# Which substitutions suit a binder for a TatD DNase family protein?

Target, TatD DNase family protein from Paenibacillus sp. GP183: MQHASQMVAIGEVGLPYYRRQEAEEKGLVFELEPYLELLERFITMSASLHKPIVLHAVYEDADLVCDLLERHRVKQAHFHWFKGSKKTIQRMISKGYHISITPDVLYEADIRQLAAQYPIELLMVETDGPWPFDGPFEGIRTHPGMIINVIKEIAKIKHISEQEAATALMYNTGQFYRLDIQ

Starting design, a minibinder: MDLTEKQEILKRVTGGNLEVEESDSGFVFVVDLDAAGLTKDEFYERVDLEDFGSVIVFYDPKNNRFIFIFL

Folding the sequences together gives this model.
Amino acid sequence: MQHASQMVAIGEVGLPYYRRQEAEEKGLVFELEPYLELLERFITMSASLHKPIVLHAVYEDADLVCDLLERHRVKQAHFHWFKGSKKTIQRMISKGYHISITPDVLYEADIRQLAAQYPIELLMVETDGPWPFDGPFEGIRTHPGMIINVIKEIAKIKHISEQEAATALMYNTGQFYRLDIQ
Amino acid sequence: MDLTEKQEILKRVTGGNLEVEESDSGFVFVVDLDAAGLTKDEFYERVDLEDFGSVIVFYDPKNNRFIFIFL
Repeated sequence: MQHASQMVAIGEVGLPYYRRQEAEEKGLVFELEPYLELLERFITMSASLHKPIVLHAVYEDADLVCDLLERHRVKQAHFHWFKGSKKTIQRMISKGYHISITPDVLYEADIRQLAAQYPIELLMVETDGPWPFDGPFEGIRTHPGMIINVIKEIAKIKHISEQEAATALMYNTGQFYRLDIQ
Repeated sequence: MDLTEKQEILKRVTGGNLEVEESDSGFVFVVDLDAAGLTKDEFYERVDLEDFGSVIVFYDPKNNRFIFIFL
């Protein structure tokens, strides 16, 4: 009997920035240490198994994650749905971490700036249901065609053809996740 | 919704023309619209990504196919 490779991707794992910020705004104590302990166990697992890790961390939480990734020498890291400061972005770029761009690139100025700043070879594209999108997508159910819109917008931001953008983004995803897709 | 349910939805939408590939990070599902006999409008009408949760989706225009990676 052939054993199915049920190797779930390492992650998604990360730090709950918005829940922590909400608790702190209400004057509640938020214990971040249990989340950091769990995250470090997954990062250690990524290092020992030589598997990519998928992370959720935004703003200053992303710097905490970078500290752990660097400590354990994990380089194959994908920050899905990332937002952060220019300094944090430069740190992540210098380490070769990947990010993904979502349909909000069409209408969110900070996401457009992120896509402009980040090297195309470190970009992927994604949607993130059940998240509804705004701008040109307001009132529209999230569907696969929105990825075509994201690819076109990235091509515009990077001053390359849509075919070049699609090819690069597909290549990046295939290389990171070790996919046999051509 | 778990991975099996997501796979069954995509298999149903494509009439069984769903390519599945395992990777170190999870499962990759390839929807070749030409092989499935679907127009983009038909595919979009049948798939609601809000039901799938977090998913990496990209489009390969050369082969007219969508690739889904469930994390």

All structures and binding outcomes here are computed; no assay has measured any of them.

## Glu21→Asn/Val57→Arg/Phe58→Glu

What happens when the starting design, the first parent, takes these three substitutions, one on strand 1 and two on strand 3?

Prediction: the design is predicted to weaken binding greatly, so the parent stays. In the parent, Phe58 packs against the target's Met170, Thr173 and Ile181, Val57 meets Ile147, and Glu21 lies beside Asp180, a residue of like charge. The variant has no reliable modelled pose, so its own contacts are unknown. Glu58 probably puts a charge where a nonpolar ring sat, but the three changes cannot be separated.

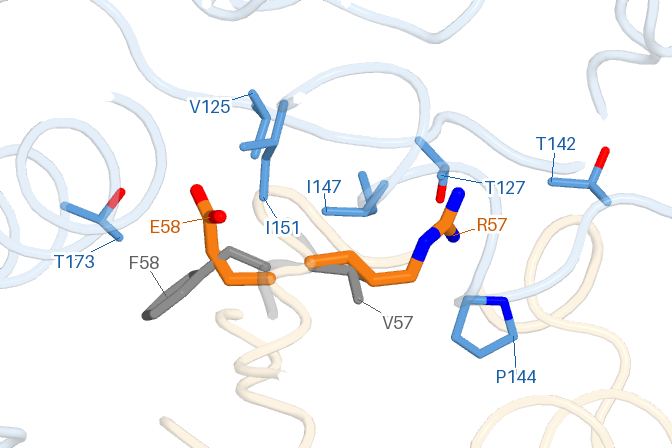
Phe58→Glu and Val57→Arg laid onto the parent's pose, with old side chains gray, new ones orange, and target residues including Val125, Pro144, Ile147 and Thr173 blue. These views use one predicted model apiece and draw its polar contacts as dashes; the description keeps to bonds found in a majority of the models.

## Glu21→Phe/Asp48→Glu/Pro61→Gln/Phe66→Ala

Can the same parent accept changes on strand 1, helix 2, a loop and strand 4 together?

Prediction: this design is predicted to weaken binding plainly, and the parent is kept. There, Phe66 packs on the target's Pro144 and Ile148, Pro61 on Ala166, Asp48 on Arg141 and Glu21 on Asp180. No dependable pose shows what replaces these contacts. Ala66 is much smaller than Phe and may leave Pro144 and Ile148 poorly covered, although the other three substitutions could share the cost.

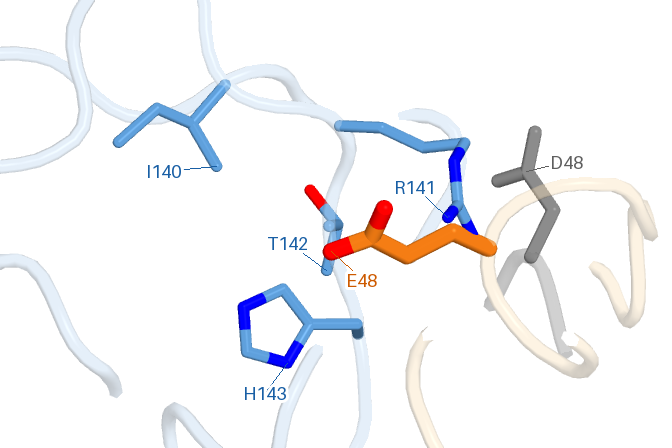
Asp48→Glu laid onto the parent's pose, with the target's Ile140, Arg141, Thr142 and His143.

## Glu22→Arg/Asp48→Val/Ser54→Asp

How does the parent respond to new side chains on strand 1, helix 2 and the loop at 54?

Prediction: binding is again predicted to weaken plainly, leaving the parent in place. Glu22 has no steady contact with the target, Asp48 packs on Arg141, and Ser54 hydrogen-bonds to Asp128. The variant's placement is too uncertain to read. One plausible problem is Asp54, which would bring a second negative charge toward the target's Asp128.

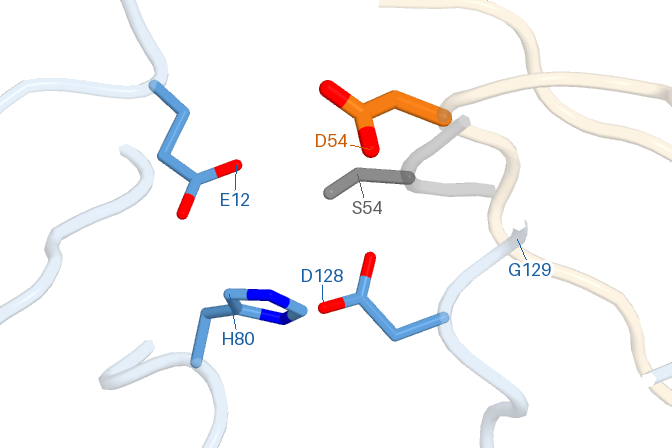
Ser54→Asp, with the target's Glu12, His80, Asp128 and Gly129.

## Asp48→Thr/Glu50→Trp/Ser54→Gly/Phe66→Leu

What if helix 2, the two loop positions 50 and 54, and strand 4 all change?

Prediction: the design is predicted to weaken binding greatly and is not carried forward. The parent's Glu50 packs on the target's Pro130 and Thr142 and hydrogen-bonds to Thr142; Ser54 bonds to Asp128, Asp48 touches Arg141, and Phe66 covers Pro144 and Ile148. None of the replacements can be placed with confidence. Trp50 is far bulkier than Glu and may not fit, but nothing here isolates it.

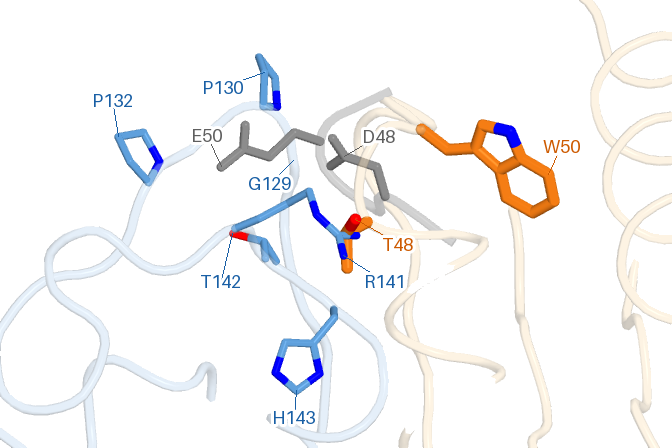
Glu50→Trp and Asp48→Thr laid onto the parent's pose, with target residues including Pro130, Pro132, Arg141 and Thr142.

## Glu21→Asp/Tyr44→Leu/Leu49→Trp/Asp60→Glu

Do two swaps on helix 2 work alongside two that keep an acidic side chain on strands 1 and 3?

Prediction: a large loss of binding is predicted, so the parent remains. Its Leu49 packs on the target's Thr127, Thr142, His143 and Pro144 and pairs backbone to backbone with Thr142. Tyr44 packs on His143, Pro144 and Gly145, and its backbone bonds to Arg141. Glu21 meets Asp180, and Asp60 meets Met170. The new interface is unresolved. Trp49 may be too large for the space Leu fills, an inference that this combination cannot test.

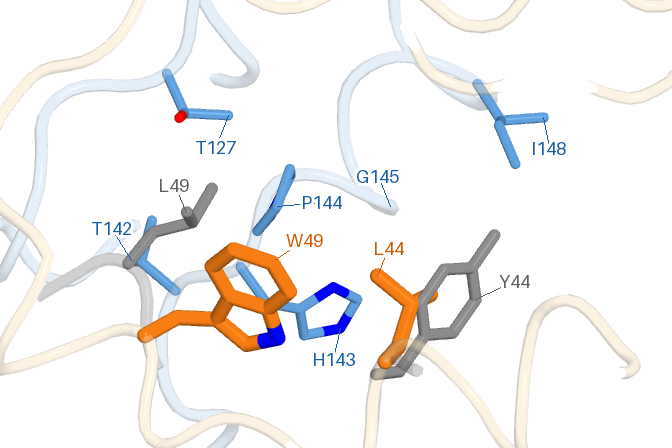
Leu49→Trp and Tyr44→Leu, with target residues including Thr127, Thr142, His143 and Pro144.

## Ser23→Val/Leu49→Asn/Phe68→Trp

What follows from changing a loop residue, a helix 2 residue and a strand 4 residue at once?

Prediction: the design is predicted to weaken binding greatly, and the parent carries on. Ser23 only grazes the target's Arg178 and Leu179. Leu49 packs on Thr127, Thr142, His143 and Pro144, while Phe68 packs on Pro144. The model does not settle on a pose for the variant. Asn49 offers a polar side chain in place of a nonpolar one, which may cost packing; Trp68 could also matter.

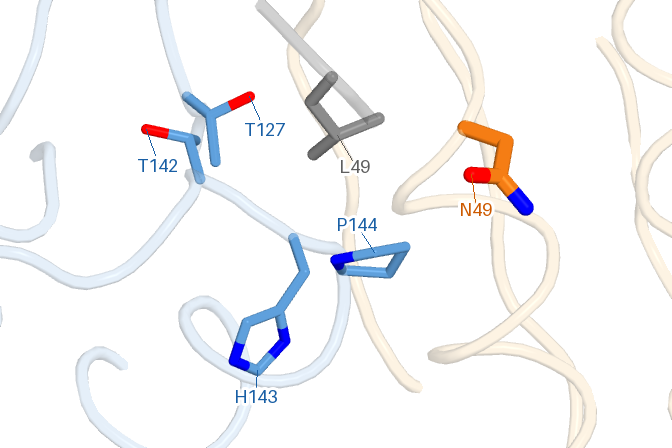
Leu49→Asn laid onto the parent's pose, with the target's Thr127, Thr142, His143 and Pro144.

## Tyr44→Trp/Ile56→Leu/Tyr59→Phe

Are three swaps between broadly similar side chains tolerated?

Prediction: no, binding is predicted to weaken greatly, and the parent is unchanged. In it, Tyr44 packs on the target's His143, Pro144 and Gly145, Ile56 on Tyr177, and Tyr59 on Ile148. The replacements' contacts remain unknown for want of a credible pose. Trp44 is larger than Tyr and might crowd its neighbours, though its share of the loss is not isolated.

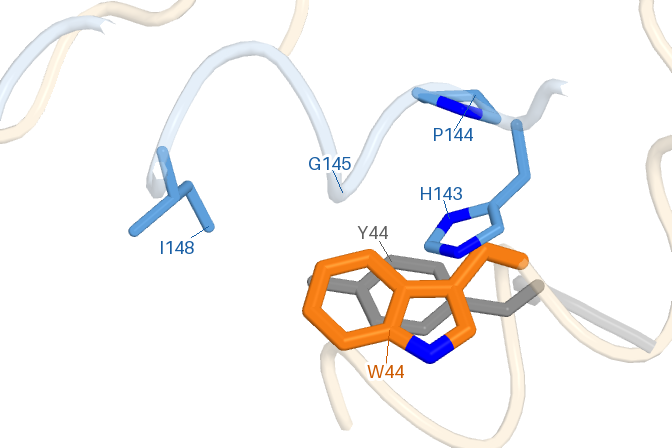
Tyr44→Trp, with the target's His143, Pro144, Gly145 and Ile148.

## Phe27→Val/Tyr44→Arg/Glu45→Pro/Leu49→Trp

What does the parent do with one change on strand 2 and three along helix 2?

Prediction: the design is predicted to weaken binding greatly, so none of the four is kept. Phe27 has no steady target contact and Glu45 merely brushes Arg141, whereas Tyr44 and Leu49 both pack on His143 and Pro144. The variant yields no pose worth interpreting. Proline is a poor fit within a helix, so Pro45 may disturb the segment that carries Tyr44 and Leu49; the other changes confound this.

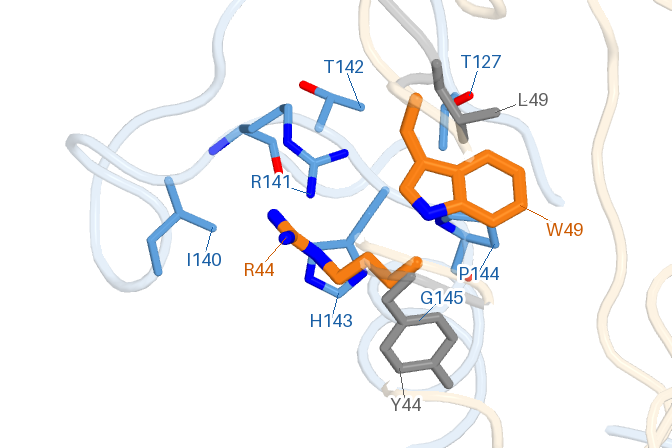
Leu49→Trp and Tyr44→Arg laid onto the parent's pose, with target residues including Arg141, Thr142, His143 and Pro144.

## Asp24→His/Leu49→Ser/Val55→Thr/Phe66→Leu

Does the parent gain from substitutions at two loop positions, helix 2 and strand 4?

Prediction: binding is predicted to weaken plainly, and the parent holds. The backbone of Asp24 bonds to the target's Lys51, and Val55 pairs backbone to backbone with Thr127. Leu49 packs on Thr127, Thr142, His143 and Pro144; Phe66 packs on Pro144 and Ile148. How the variant sits is unclear. Ser49 and Leu66 both offer less nonpolar surface, a possible reason for the loss.

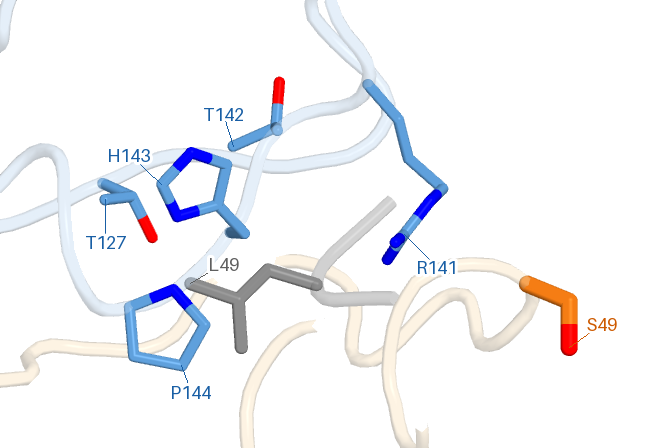
Leu49→Ser laid onto the parent's pose, with the target's Thr127, Arg141, Thr142, His143 and Pro144.

## Glu21→Asp/Phe43→Tyr/Glu50→Asp

What do three small chemical changes do, on strand 1, helix 2 and the loop at 50?

Prediction: the design is predicted to weaken binding plainly, and the parent stays. Glu21 packs on the target's Asp180, Phe43 on Pro144, and Glu50 on Pro130 and Thr142, with a hydrogen bond to Thr142. No firm pose emerges for the new side chains. Each substitution is mild, and the contacts do not explain the loss.

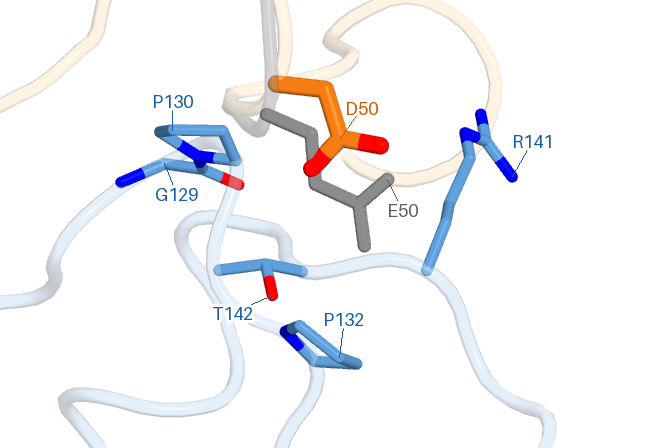
Glu50→Asp, with the target's Gly129, Pro130, Pro132, Arg141 and Thr142.

## Tyr44→Ala/Leu49→Thr/Glu50→Ser

Can helix 2 and the loop after it make do with smaller side chains?

Prediction: binding is predicted to stay about the same, so the parent is not replaced. Ala44 only skims the target's His143, Pro144 and Gly145, where Tyr44 packed, and residue 44's backbone bond to Arg141 is gone. Thr49 keeps the backbone pairing with Thr142, adds a side-chain bond to that residue's backbone, and still packs on Pro144. Ser50 stays on Pro130 and bonds to the backbone of Thr142. Asp24 loses its backbone bond to Lys51. The polar contacts may offset the lost packing.

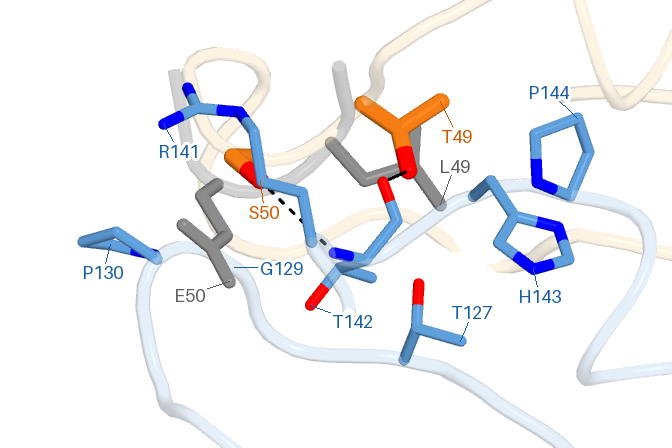
Leu49→Thr and Glu50→Ser, with target residues including Pro130, Thr142, His143 and Pro144.

## Asp24→Asn/Ile56→Met/Phe66→Ile

How does the parent fare with two loop substitutions and one on strand 4?

Prediction: this design is predicted to weaken binding plainly and is set aside. The parent's Asp24 makes a backbone bond to the target's Lys51, Ile56 packs on Tyr177, and Phe66 packs on Pro144 and Ile148. The replacements cannot be located reliably. Ile66 gives up an aromatic ring, which may reduce cover over Pro144 and Ile148, but the combination leaves that open.

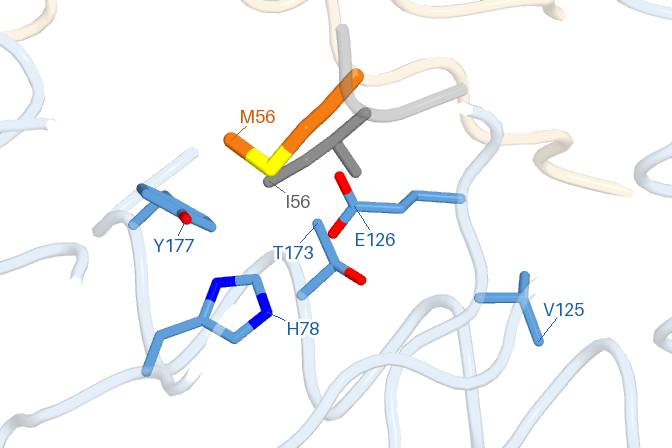
Ile56→Met, with the target's His78, Val125, Glu126, Thr173 and Tyr177.

## Glu21→Pro/Leu49→Gln/Tyr59→Leu

What comes of altering strand 1, helix 2 and strand 3 together?

Prediction: binding is predicted to weaken plainly, and the parent survives. Glu21 packs on the target's Asp180, Tyr59 on Ile148, and Leu49 on Thr127, Thr142, His143 and Pro144. The modelled variant is too uncertain for its contacts to be compared. Gln49, like Asn49, is polar where Leu is nonpolar, so weaker packing is a fair guess, not an isolated cause.

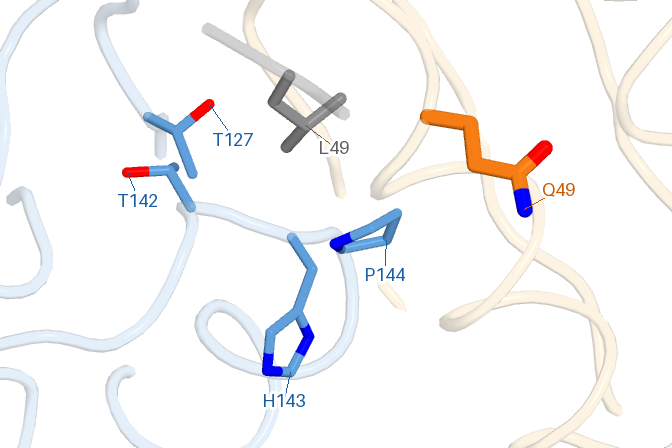
Leu49→Gln laid onto the parent's pose, with the target's Thr127, Thr142, His143 and Pro144.

## Tyr44→Ser/Glu50→Tyr/Tyr59→Phe/Leu71→Arg

Will the parent take changes on helix 2, the loop at 50, strand 3 and the C-terminal end?

Prediction: the design is predicted to weaken binding greatly, so the parent is retained. Leu71 packs on the target's Val54 and Tyr177, Tyr59 on Ile148, Tyr44 on His143, Pro144 and Gly145, and Glu50 on Pro130 and Thr142. What the new residues touch is undetermined. Arg71 would bring a charge beside nonpolar Val54, one possible cost among four changes.

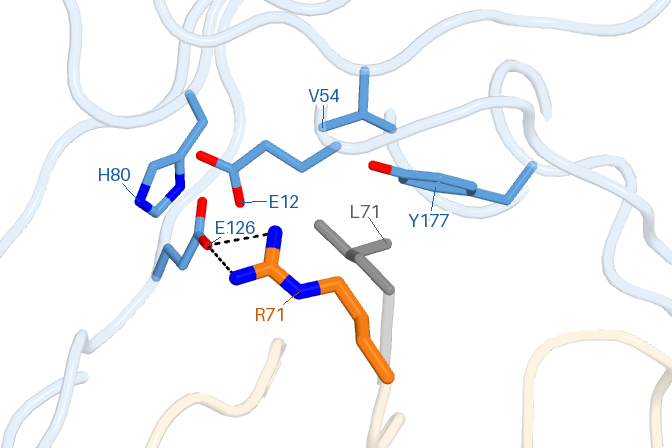
Leu71→Arg, with the target's Glu12, Val54, His80, Glu126 and Tyr177.

## Ser25→Phe/Lys40→Gln/Asn63→Lys/Ile69→Leu

What do two loop changes, one on helix 2 and one on strand 4 do to the parent?

Prediction: the design is predicted to strengthen binding plainly and becomes the new parent, with all four substitutions carried forward. Phe25 packs on the target's Pro52 and Tyr177, where Ser25 reached only Tyr177. Lys63 hydrogen-bonds to the backbone of Gln182, which Asn63 merely grazed. Leu69 moves from Leu179 to Tyr177, and Gln40, like Lys40, just brushes Ile148. Glu50 also gains Pro132 and Ile56 gains Glu126, while Asp24 loses its bond to Lys51. The larger aromatic surface of Phe25 probably helps, though no variant tests it alone.

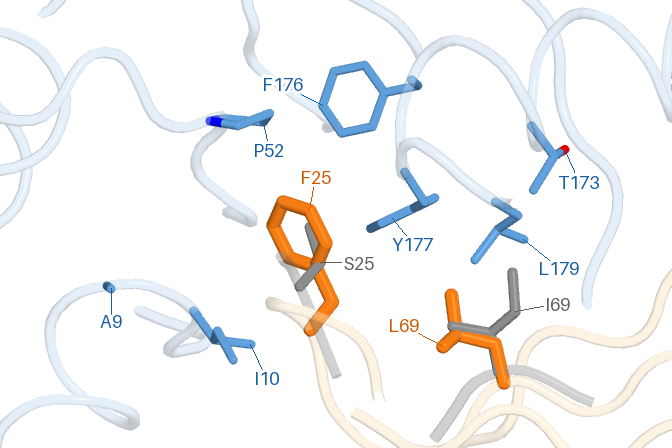
Ser25→Phe and Ile69→Leu, with target residues including Pro52, Thr173, Tyr177 and Leu179.

## Glu22→Trp/Phe25→Met/Phe43→Ile/Glu45→Trp

Starting from the new parent, what happens with substitutions on strand 1, the loop at 25 and helix 2?

Prediction: binding is predicted to weaken greatly, and the new parent stands. Its Phe25 packs on the target's Pro52 and Tyr177, Phe43 packs on Pro144, and the backbone of Glu45 bonds to Arg141; Glu22 makes no steady contact. The variant's pose is not trustworthy. Met25 and Ile43 both give up aromatic rings, a possible reason, but two added Trp residues cloud the picture.

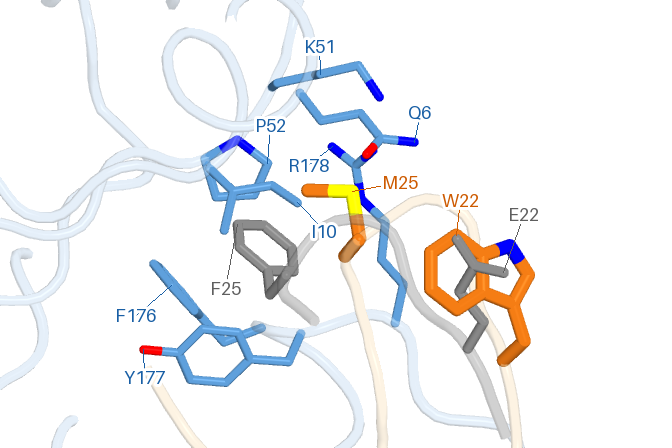
Phe25→Met and Glu22→Trp laid onto the parent's pose, with target residues including Lys51, Pro52, Phe176 and Tyr177.

## Leu10→Tyr/Val47→Leu/Leu71→Asn

Does this parent benefit from changes on helix 1, helix 2 and the C-terminal end?

Prediction: the design is predicted to weaken binding plainly, so the parent is kept. Leu10 has no steady target contact. Val47 packs on the target's Pro144 and its backbone bonds to Arg141, while Leu71 packs on Tyr177. The model offers no clear view of the substituted interface. Leu47 is larger than Val and may crowd Pro144, but the contacts do not show which change matters.

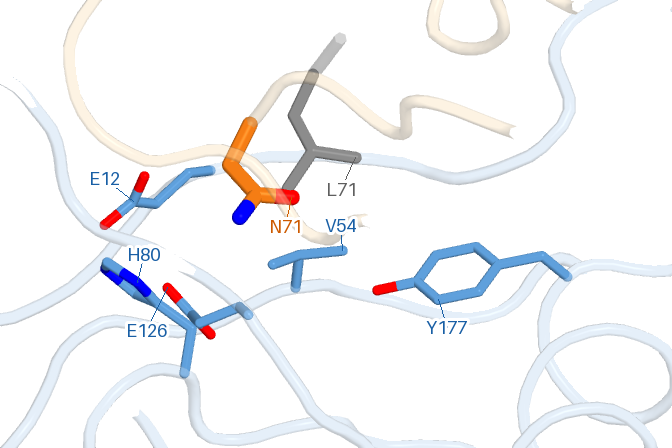
Leu71→Asn, with the target's Glu12, Val54, His80, Glu126 and Tyr177.

## Asp48→Ser/Val57→Gly/Leu71→Asn

What if Asn71 returns, now with smaller residues on helix 2 and strand 3?

Prediction: the design is predicted to strengthen binding greatly, and it becomes the parent with all three substitutions. Ser48 packs on the target's His143, where Asp48 met Arg141. Gly57 pairs backbone to backbone with Val125, replacing Val57's packing on Ile147. Asn71 leaves Tyr177 for Met7 and Val8. The whole pose shifts: Gln40 now packs on Ile148, and Tyr44 packs on and hydrogen-bonds to Asn149. Phe43 and Tyr44 lose Pro144, and Glu45 loses its bond to Arg141. Gly57's small size may let the strand pair with Val125, but credit belongs to the set.

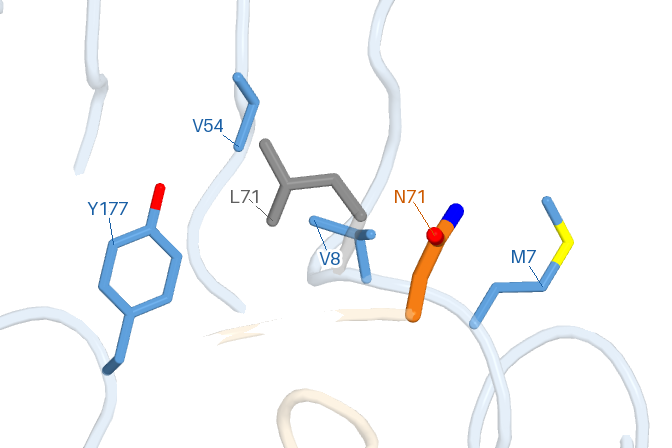
Leu71→Asn, with the target's Met7, Val8, Val54 and Tyr177.

## Where does the design end up?

This last parent is the best design overall, predicted to bind far more strongly than the starting one.

Final design: MDLTEKQEILKRVTGGNLEVEESDFGFVFVVDLDAAGLTQDEFYERVSLEDFGSVIGFYDPKKNRFIFLFN

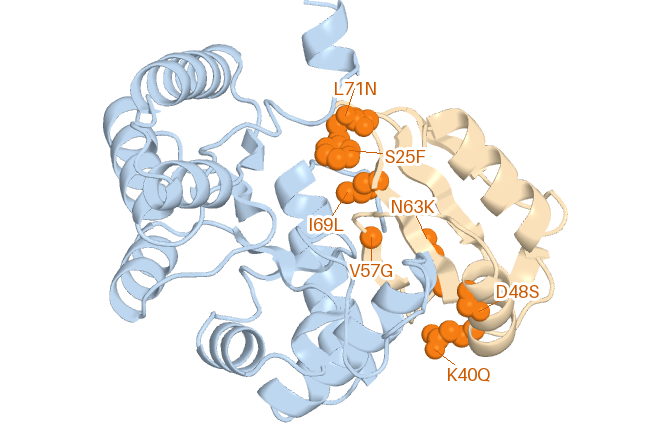
The whole final complex, with the target pale blue, the binder pale orange, and the side chains that differ from the start as orange spheres.

## What does this target want from a binder?

The predictions favor nonpolar and aromatic side chains over the target's greasy patches. In the final design, Phe58 covers Met170, Thr173, Leu179 and Ile181, Tyr59 and Phe66 cover Ile148, and Phe25 meets Val8 and Tyr177. Every replacement tried at 58, 59 and 66 came in a design predicted to be weaker, as did Met at 25, but always in company, so each position's own weight is uncertain.

Strand 3 and the loop before it call for backbone pairing: Val55 with the target's Thr127, Gly57 with Val125. Small Gly57 arrived with a large predicted gain, charged Arg57 with a large loss.

Helix 2 seems to want modest size near His143 and Pro144. Trp at 44, 49 or 50 appeared only in designs predicted to be much weaker, whereas Ala44, Thr49 and Ser50 together left binding about unchanged. At 48, Ser came with a gain, and Glu, Val and Thr with losses. Tyr44 remains useful in the final model, where it bonds to Asn149.

At 54, a small polar Ser suits the target's Asp128 better than another acid is likely to. At 71, the partners seem to decide: Asn accompanied both a loss and the largest gain.

The things to avoid, then, are charges facing nonpolar patches, oversized rings on helix 2, and proline within that helix. These are leanings drawn from combined substitutions, and each would need testing alone.